# Side-chain swaps in a minibinder against a Bacillus preprotein translocase

Target, preprotein translocase from Bacillus: MNPHFHSSKSFKRCSCPCPPSSHKPSGPAYGAFWQTEFITVSFGDPFPFNHFGPIAGGVSLLNPTTIQFSQAGDYRVSFISTINTTLNPVFPHIPVMTIFLNNNPLANSQGDFAIQMTNSANNECLQLVGETIVTVPENSTIQLRNNSGFNKQKIVTCDNGINSLELTVTKLSK

Starting minibinder: DMLDELEAIARRLTDDEAERKRLAREMERVMREHGAEPELLKVDVENGVAFAFFRVRKDGRVYLFLLNRSGVSFGRID

Predicted structure:
């Protein structure tokens, strides 16, 4: 099992079939990345992940905010976030979470996903969901960034200790 | 085992830079005691989350490790 939630009891791995060689990986590629801490992300900043797994096919983390892709291809990129109105003093609050490929937003707002909150109702948690298919060049990176351009407000994740933001990537074909 | 020991250390990660770096060195010692060869990529605080990030070689395989107070994540990258 590719441990994708918390650490296992052992670092031992079975003697499975040989991994792909040190050449460019090919074949299935995927990864899951998530955040369980209560965090605040400023306008323009990328969302960090504090957990990941499983990963395969050259999908990994370059750093806690940055997903790295070795294989070129068309990938489904999907995220679910749970955000709240804590620390958001100005309404309407229009959080925008944007997929950036190689430090650029996708053309035609393809990767721009938003919700609008017209007032604060009791520190509620609301879901912002995004999904699209991204053509990813070889040796590329993806980030999810706070791109809330209306009033440049922070985005605050909900509740400590739950999956409050998960991003998954899946290569669709060879 | 190694992952239980690493989890115990990771739960102590802190905003204090000196202590965080000391804990990262302790993580390296634990990994080496279990036959792994760690390379520290980063130890820092980002968005209020203290973490340590390693590339780890063991038994001819290469792994990525991410440690923070919430636990340890790892996966093979070679």
């Amino acid at each position: 099992m590719n441990p994708h939630f918390h650490s296992s009891k052992s670092f031992k791995r079975c003697s499975c079939p040989c991994p792909p060689s040190s050449h460019k990986p090919s074949g299935p590629a995927y990864g899951a990345f998530w955040q369980t801490e209560f965090i605040t992300v400023s306008f323009g900043d990328p969302f960090p992940f504090n957990h990941f797994g499983p990963i395969a096919g050259g999908v990994s983390l370059l750093n806690p905010t940055t997903i790295q892709f070795s294989q070129a291809g068309d990938y489904r990129v999907s995220f679910i976030s749970t955000i709240n109105t804590t620390l958001n003093p100005v309404f309407p609050h229009i959080p925008v979470m944007t997929i950036f490929l190689n430090n650029n937003p996708l053309a035609n707002s393809q990767g721009d996903f938003a919700i609008q909150m017209t007032n604060s109702a009791n520190n509620e948690c609301l879901q912002l969901v995004g999904e699209t298919i991204v053509t990813v060049p070889e040796n590329s990176t993806i980030q999810l960034r706070n791109n809330s351009g209306f009033n440049k407000q922070k985005i605050v994740t909900c509740d400590n200790g739950i999956n409050s933001l998960e991003l998954t990537v899946t290569k669709l074909s060879k | 085992d190694m992952l239980d020991e690493l989890e115990a250390i990771a739960r102590r990660l802190t905003d204090d830079e000196a202590e965080r770096k000391r804990l990262a060195r302790e993580m390296e010692r634990v990994m080496r005691e279990h036959g792994a060869e760690p390379e520290l990529l980063k130890v820092d605080v980002e968005n209020g989350v203290a973490f340590a990030f390693f590339r780890v070689r063991k038994d001819g395989r290469v792994y990525l490790f991410l440690l923070n107070r919430s636990g340890v994540s790892f996966g093979r990258i070679d």

Every structure and outcome here is computed rather than measured, with each effect judged from a predicted model of the interface.

## Trial 1: F51Y

Binder F51, on strand 2, rests against target P64. Introduce F51Y and what you get is an improvement in predicted binding, so this variant becomes the working design.

Y51 keeps an aromatic ring against the proline, a pairing that buries two largely nonpolar surfaces. Elsewhere, binder E46 picks up target P48 and T65, while binder S70 loses a hydrogen bond to target N50. The added hydroxyl has no evident partner, so the gain may come from a small resettling of the interface.

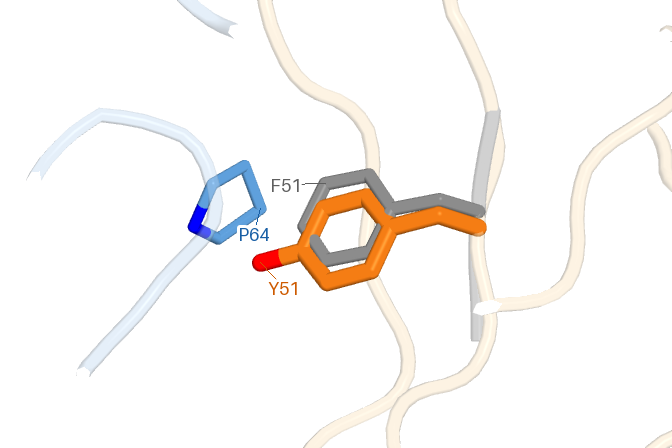
F51Y beside target P64, with the old side chain in gray, the new one in orange and target residues in blue. Each close-up shows one of several predicted models, with close polar atoms joined by dashes; the discussion ignores those that don't recur across predictions.

## Trial 2: L64I

On strand 3, binder L64 touches two hydrophobic target residues, F52 and L61. L64I appears inconsequential for predicted binding, and leucine stays.

Isoleucine, which branches closer to the backbone, holds on to target F52 but lets go of L61. That suggests this particular L61 contact is dispensable.

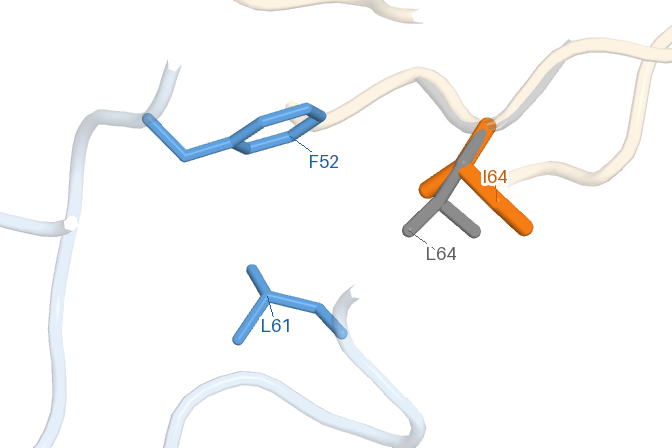
L64I with target F52 and L61, the old binder laid onto the new pose.

## Trial 3: G71L

Binder G71, on strand 4, only grazes target H51. Relative to the working design, G71L is predicted to bind far worse and is dropped.

The variant has no reliable placement on the target, so its contacts cannot be read. A likely explanation is that leucine needs room, or a backbone shape, that this glycine site cannot offer.

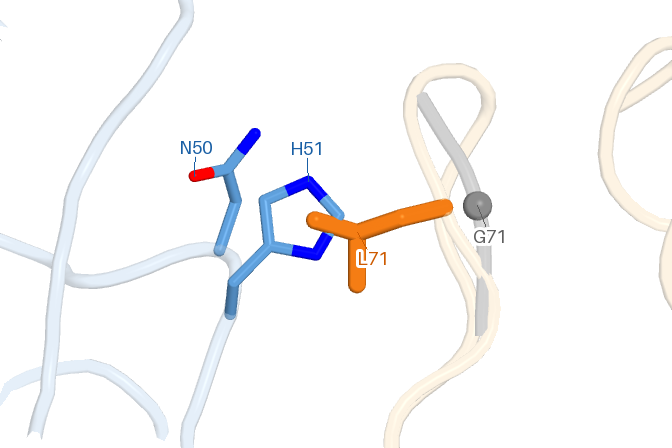
G71L near target N50 and H51, the variant laid onto the earlier design's pose.

## Trial 4: S70N

Binder S70, also on strand 4, hydrogen-bonds to target E37. The S70N variant's modelled binding parallels that of the working design, which keeps its serine.

Asparagine retains the bond to target E37, lies against that residue and adds a bond to target N50. Binder E46 gains contact with target P64, but binder S73 loses a hydrogen bond to target H51. The gains and the loss may simply cancel.

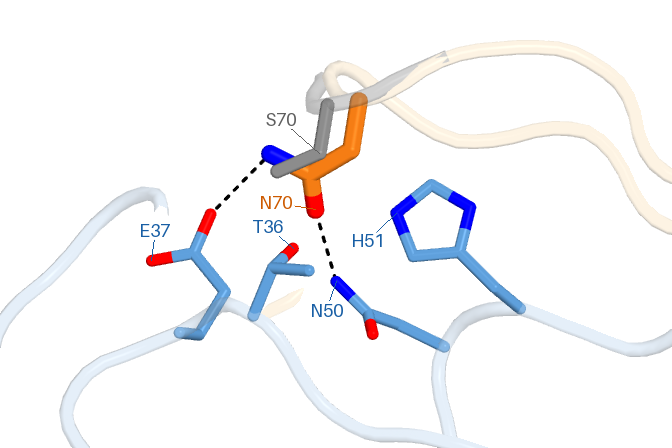
S70N among target T36, E37, N50 and H51.

## Trial 5: S70Q

The same serine, bonded to target E37, now becomes glutamine, one methylene longer than asparagine. Introduce S70Q and predicted binding declines, so S70 remains.

Q70 still bonds to target E37 and leans on it, but the binder shifts. Binder E46 loses target P48 and T65, and binder N47 loses its hydrogen bond to the backbone of target T40. Fitting the longer side chain probably displaces the binder at the expense of other contacts.

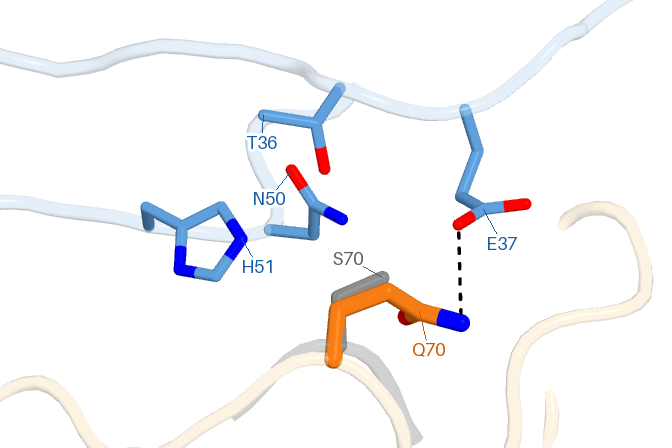
S70Q among target T36, E37, N50 and H51.

## Trial 6: N47G and F53L

Binder N47 sits in a loop, touching target I39 and P48 and bonding to the T40 backbone. Binder F53, on strand 2, lies against target L61 and L62. Together, N47G and F53L appear highly beneficial to predicted binding, and both enter the working design.

The smaller residues make only faint contact, G47 with target P48 and T65, and L53 with target L61 and L62. The binder moves, and its E46 gains contact with target N63 and P64 plus a hydrogen bond to T65. In exchange, binder E46, V49 and L64 lose target P48, E37 and L61, respectively. Less bulk, or a more flexible loop, may allow a better seat, but neither swap can be credited alone.

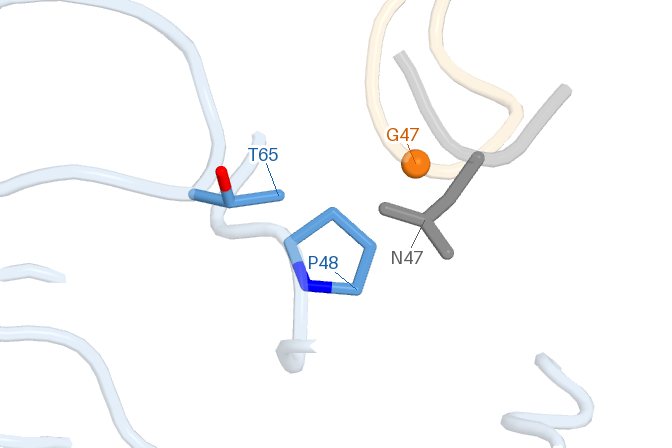
N47G with target P48 and T65, the old binder laid onto the new pose.

## Trial 7: S73Y

Binder S73, on strand 4, nestles against target H51 and F52, hydrogen-bonding to H51 and to the F52 backbone. Relative to the working design, S73Y is expected to bind far worse, and it is set aside.

No dependable bound arrangement emerges. Tyrosine has a hydroxyl too, but carries it at the far end of a large ring, where it probably cannot replace serine's close-range bonds.

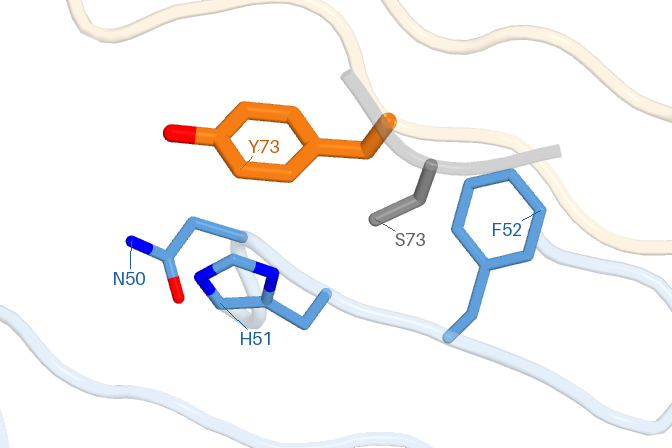
S73Y with target N50, H51 and F52.

## Trial 8: E46R

Binder E46, on strand 1, lies along target N63, P64 and T65 and hydrogen-bonds to T65. The E46R variant underperforms the working design in computed binding, so glutamate stays.

Arginine reaches the same three residues, but the hydrogen bond is gone and the binder shifts. Its length seems to preserve the contact, while its positive tip cannot accept a hydrogen bond as a carboxylate does.

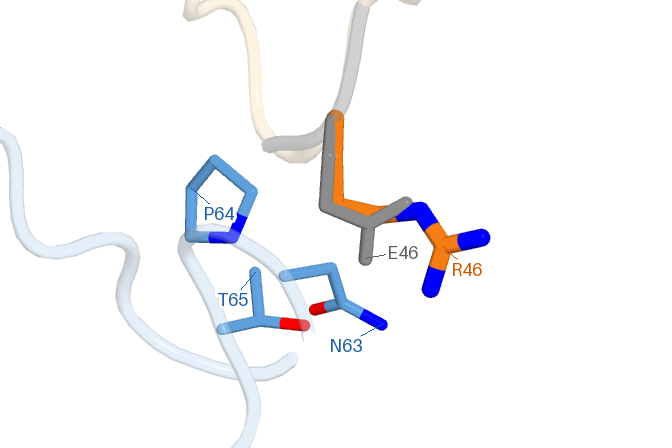
E46R with target N63, P64 and T65, the old binder laid onto the new pose.

## Trial 9: E46D

This swap keeps the charge of binder E46 but shortens the side chain that spans target N63, P64 and T65. Introduce E46D and what you get is a steep decline in predicted binding. The working design is unchanged.

In a shifted pose, aspartate merely brushes those residues and target P48, with no bond to T65. Read alongside E46R, this suggests that the position needs both reach and a suitable bonding group.

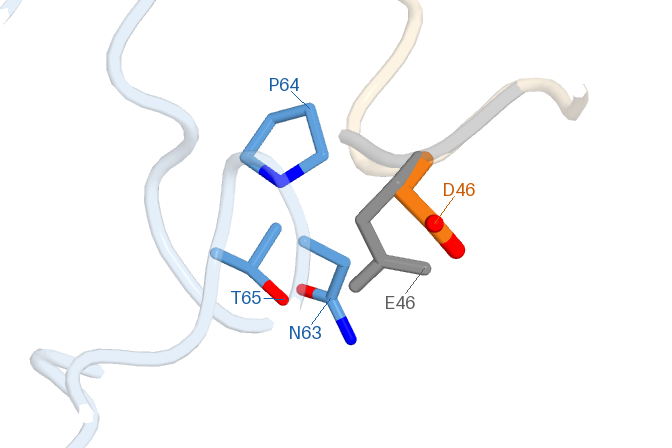
E46D with target N63, P64 and T65, the old binder laid onto the new pose.

## Trial 10: S73W

Tryptophan replaces binder S73, the partner of target H51 and the F52 backbone. S73W appears severely detrimental to modelled binding and is not kept.

As with tyrosine, the binder cannot be placed with confidence. The indole is probably too large for the site, and it removes the hydroxyl suited to those bonds.

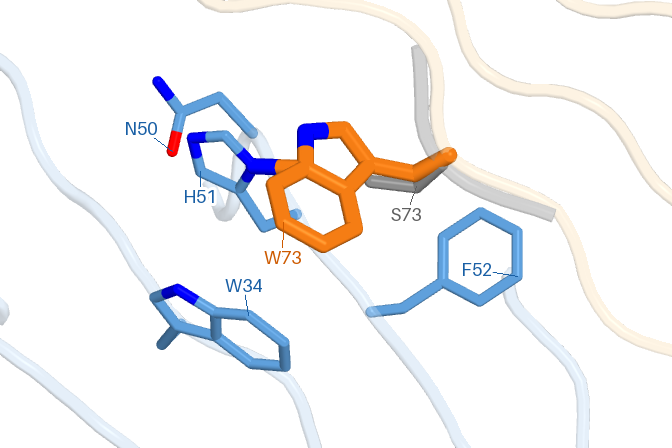
S73W with target W34, N50, H51 and F52.

## Trial 11: L66V

Binder L66, on strand 3, presses against target N50 and F52. Relative to the working design, L66V is predicted to bind much more weakly, so leucine is retained.

The prediction yields no trustworthy complex to inspect. Valine is hydrophobic and suits strands, but it is shorter and may leave a gap beside target F52.

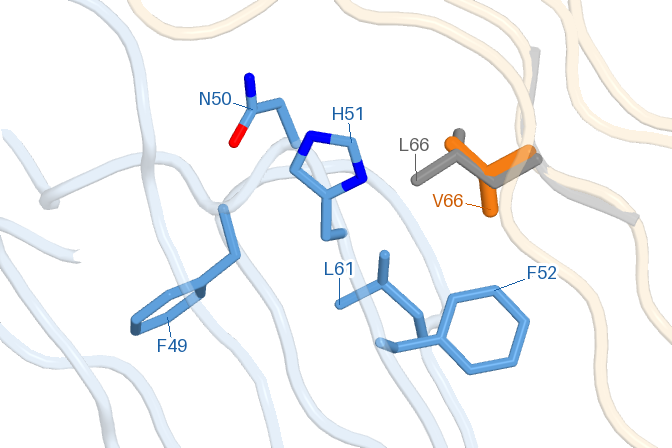
L66V with target F49, N50, H51, F52 and L61.

## Trial 12: S73A

Alanine removes just the hydroxyl from binder S73, which bonds to target H51 and the F52 backbone. The S73A variant's predicted binding falls far short of the working design's, and serine stays.

A73 still touches both target residues but makes neither hydrogen bond, and a new contact between binder S70 and target N50 does not compensate. Bulk therefore cannot explain all three results at position 73. The likely common cause is the loss of a precisely placed hydroxyl.

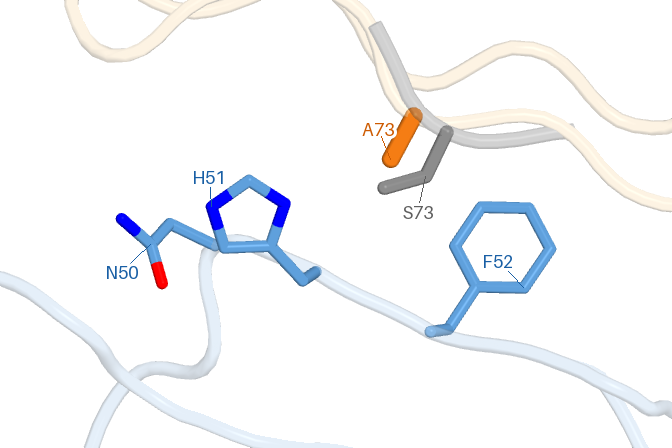
S73A with target N50, H51 and F52.

## Trial 13: N68T

Binder N68, on strand 3, touches target N50 and hydrogen-bonds to its backbone. Introduce N68T and predicted binding improves, so the swap joins the working design.

Threonine keeps both interactions, while nearby binder S70 trades its hydrogen bond to target E37 for one to target H51. The contacts at position 68 do not explain the gain. Threonine's preference for strands may steady this region, or the new partner for S70 may help.

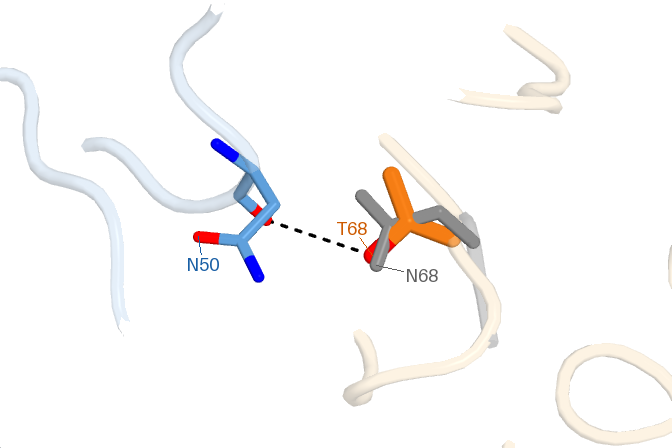
N68T beside target N50.

## Trial 14: F54Y

Binder F54 is on strand 2 and has no consistent contact with the target. F54Y appears to make little difference to computed binding, and phenylalanine stays.

Y54 does not engage the target either, which probably explains the result. The same chemical change mattered at position 51, where the ring sits in the interface.

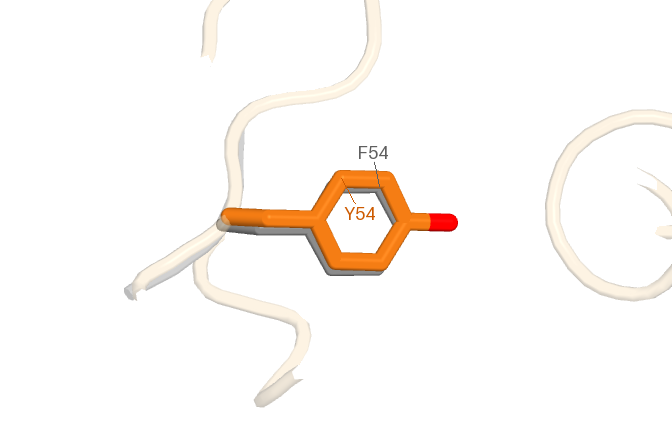
F54Y, with no target residue close enough to be drawn.

## Trial 15: G75I

Binder G75, on strand 4, has only glancing contact with target F52. Relative to the working design, G75I is expected to bind far worse and is discarded.

The variant finds no convincing position on the target. As at position 71, a bulky side chain may keep this strand from approaching closely enough for its hydrogen bonds to form.

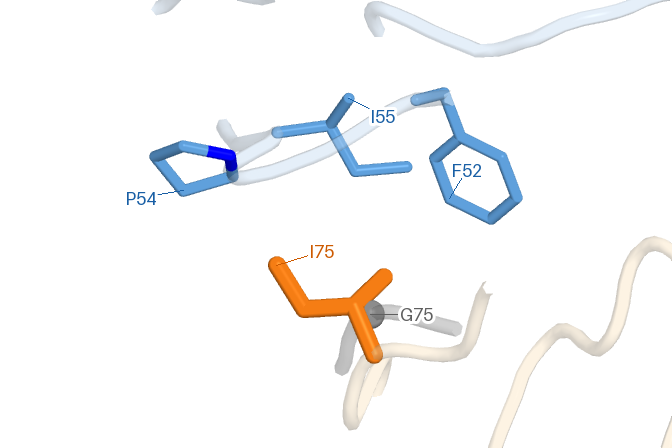
G75I with target F52, P54 and I55.

## The final design

The best design in the series carries N47G, F51Y, F53L and N68T. It is predicted to bind far better than the start, and its interface is modelled with confidence.

Final sequence: DMLDELEAIARRLTDDEAERKRLAREMERVMREHGAEPELLKVDVEGGVAYALFRVRKDGRVYLFLLTRSGVSFGRID

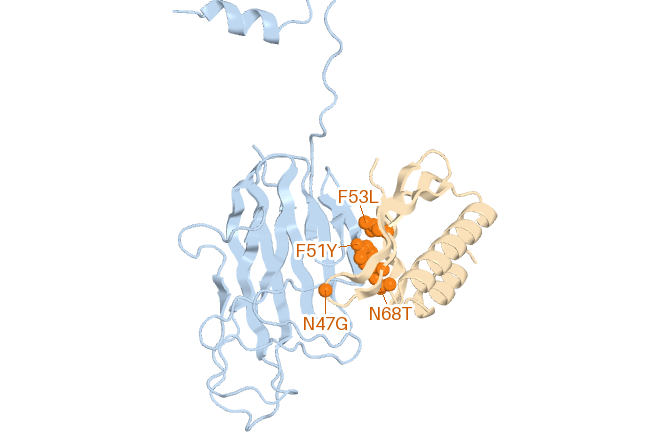
The whole final complex, with the target in pale blue, the binder in pale orange and side chains that differ from the start as orange spheres.

## What this target wants from a binder

The predictions favor short polar side chains facing target N50, H51 and F52. Binder S73 bonds to target H51 and the F52 backbone and tolerates none of the replacements tried. Threonine is preferred over asparagine at binder position 68, against the target N50 backbone. Binder position 70 accepts serine or asparagine, but does worse with the longer glutamine.

Hydrophobic contacts flank these bonds. Binder L66 meets target N50 and F52 and seems to need leucine's reach. Binder L64, where isoleucine is tolerated, meets target F52 and I55, and binder I77 also covers I55.

Around target N63, P64 and T65, the models favor glutamate at binder position 46 and tyrosine at 51, with binder V49 resting on target P48 and P64. The smaller binder residues G47 and L53 are favored as a pair.

The predictions argue against adding bulk at binder G71, S73 or G75, removing the S73 hydroxyl, shortening L66 or E46, and replacing E46 with arginine.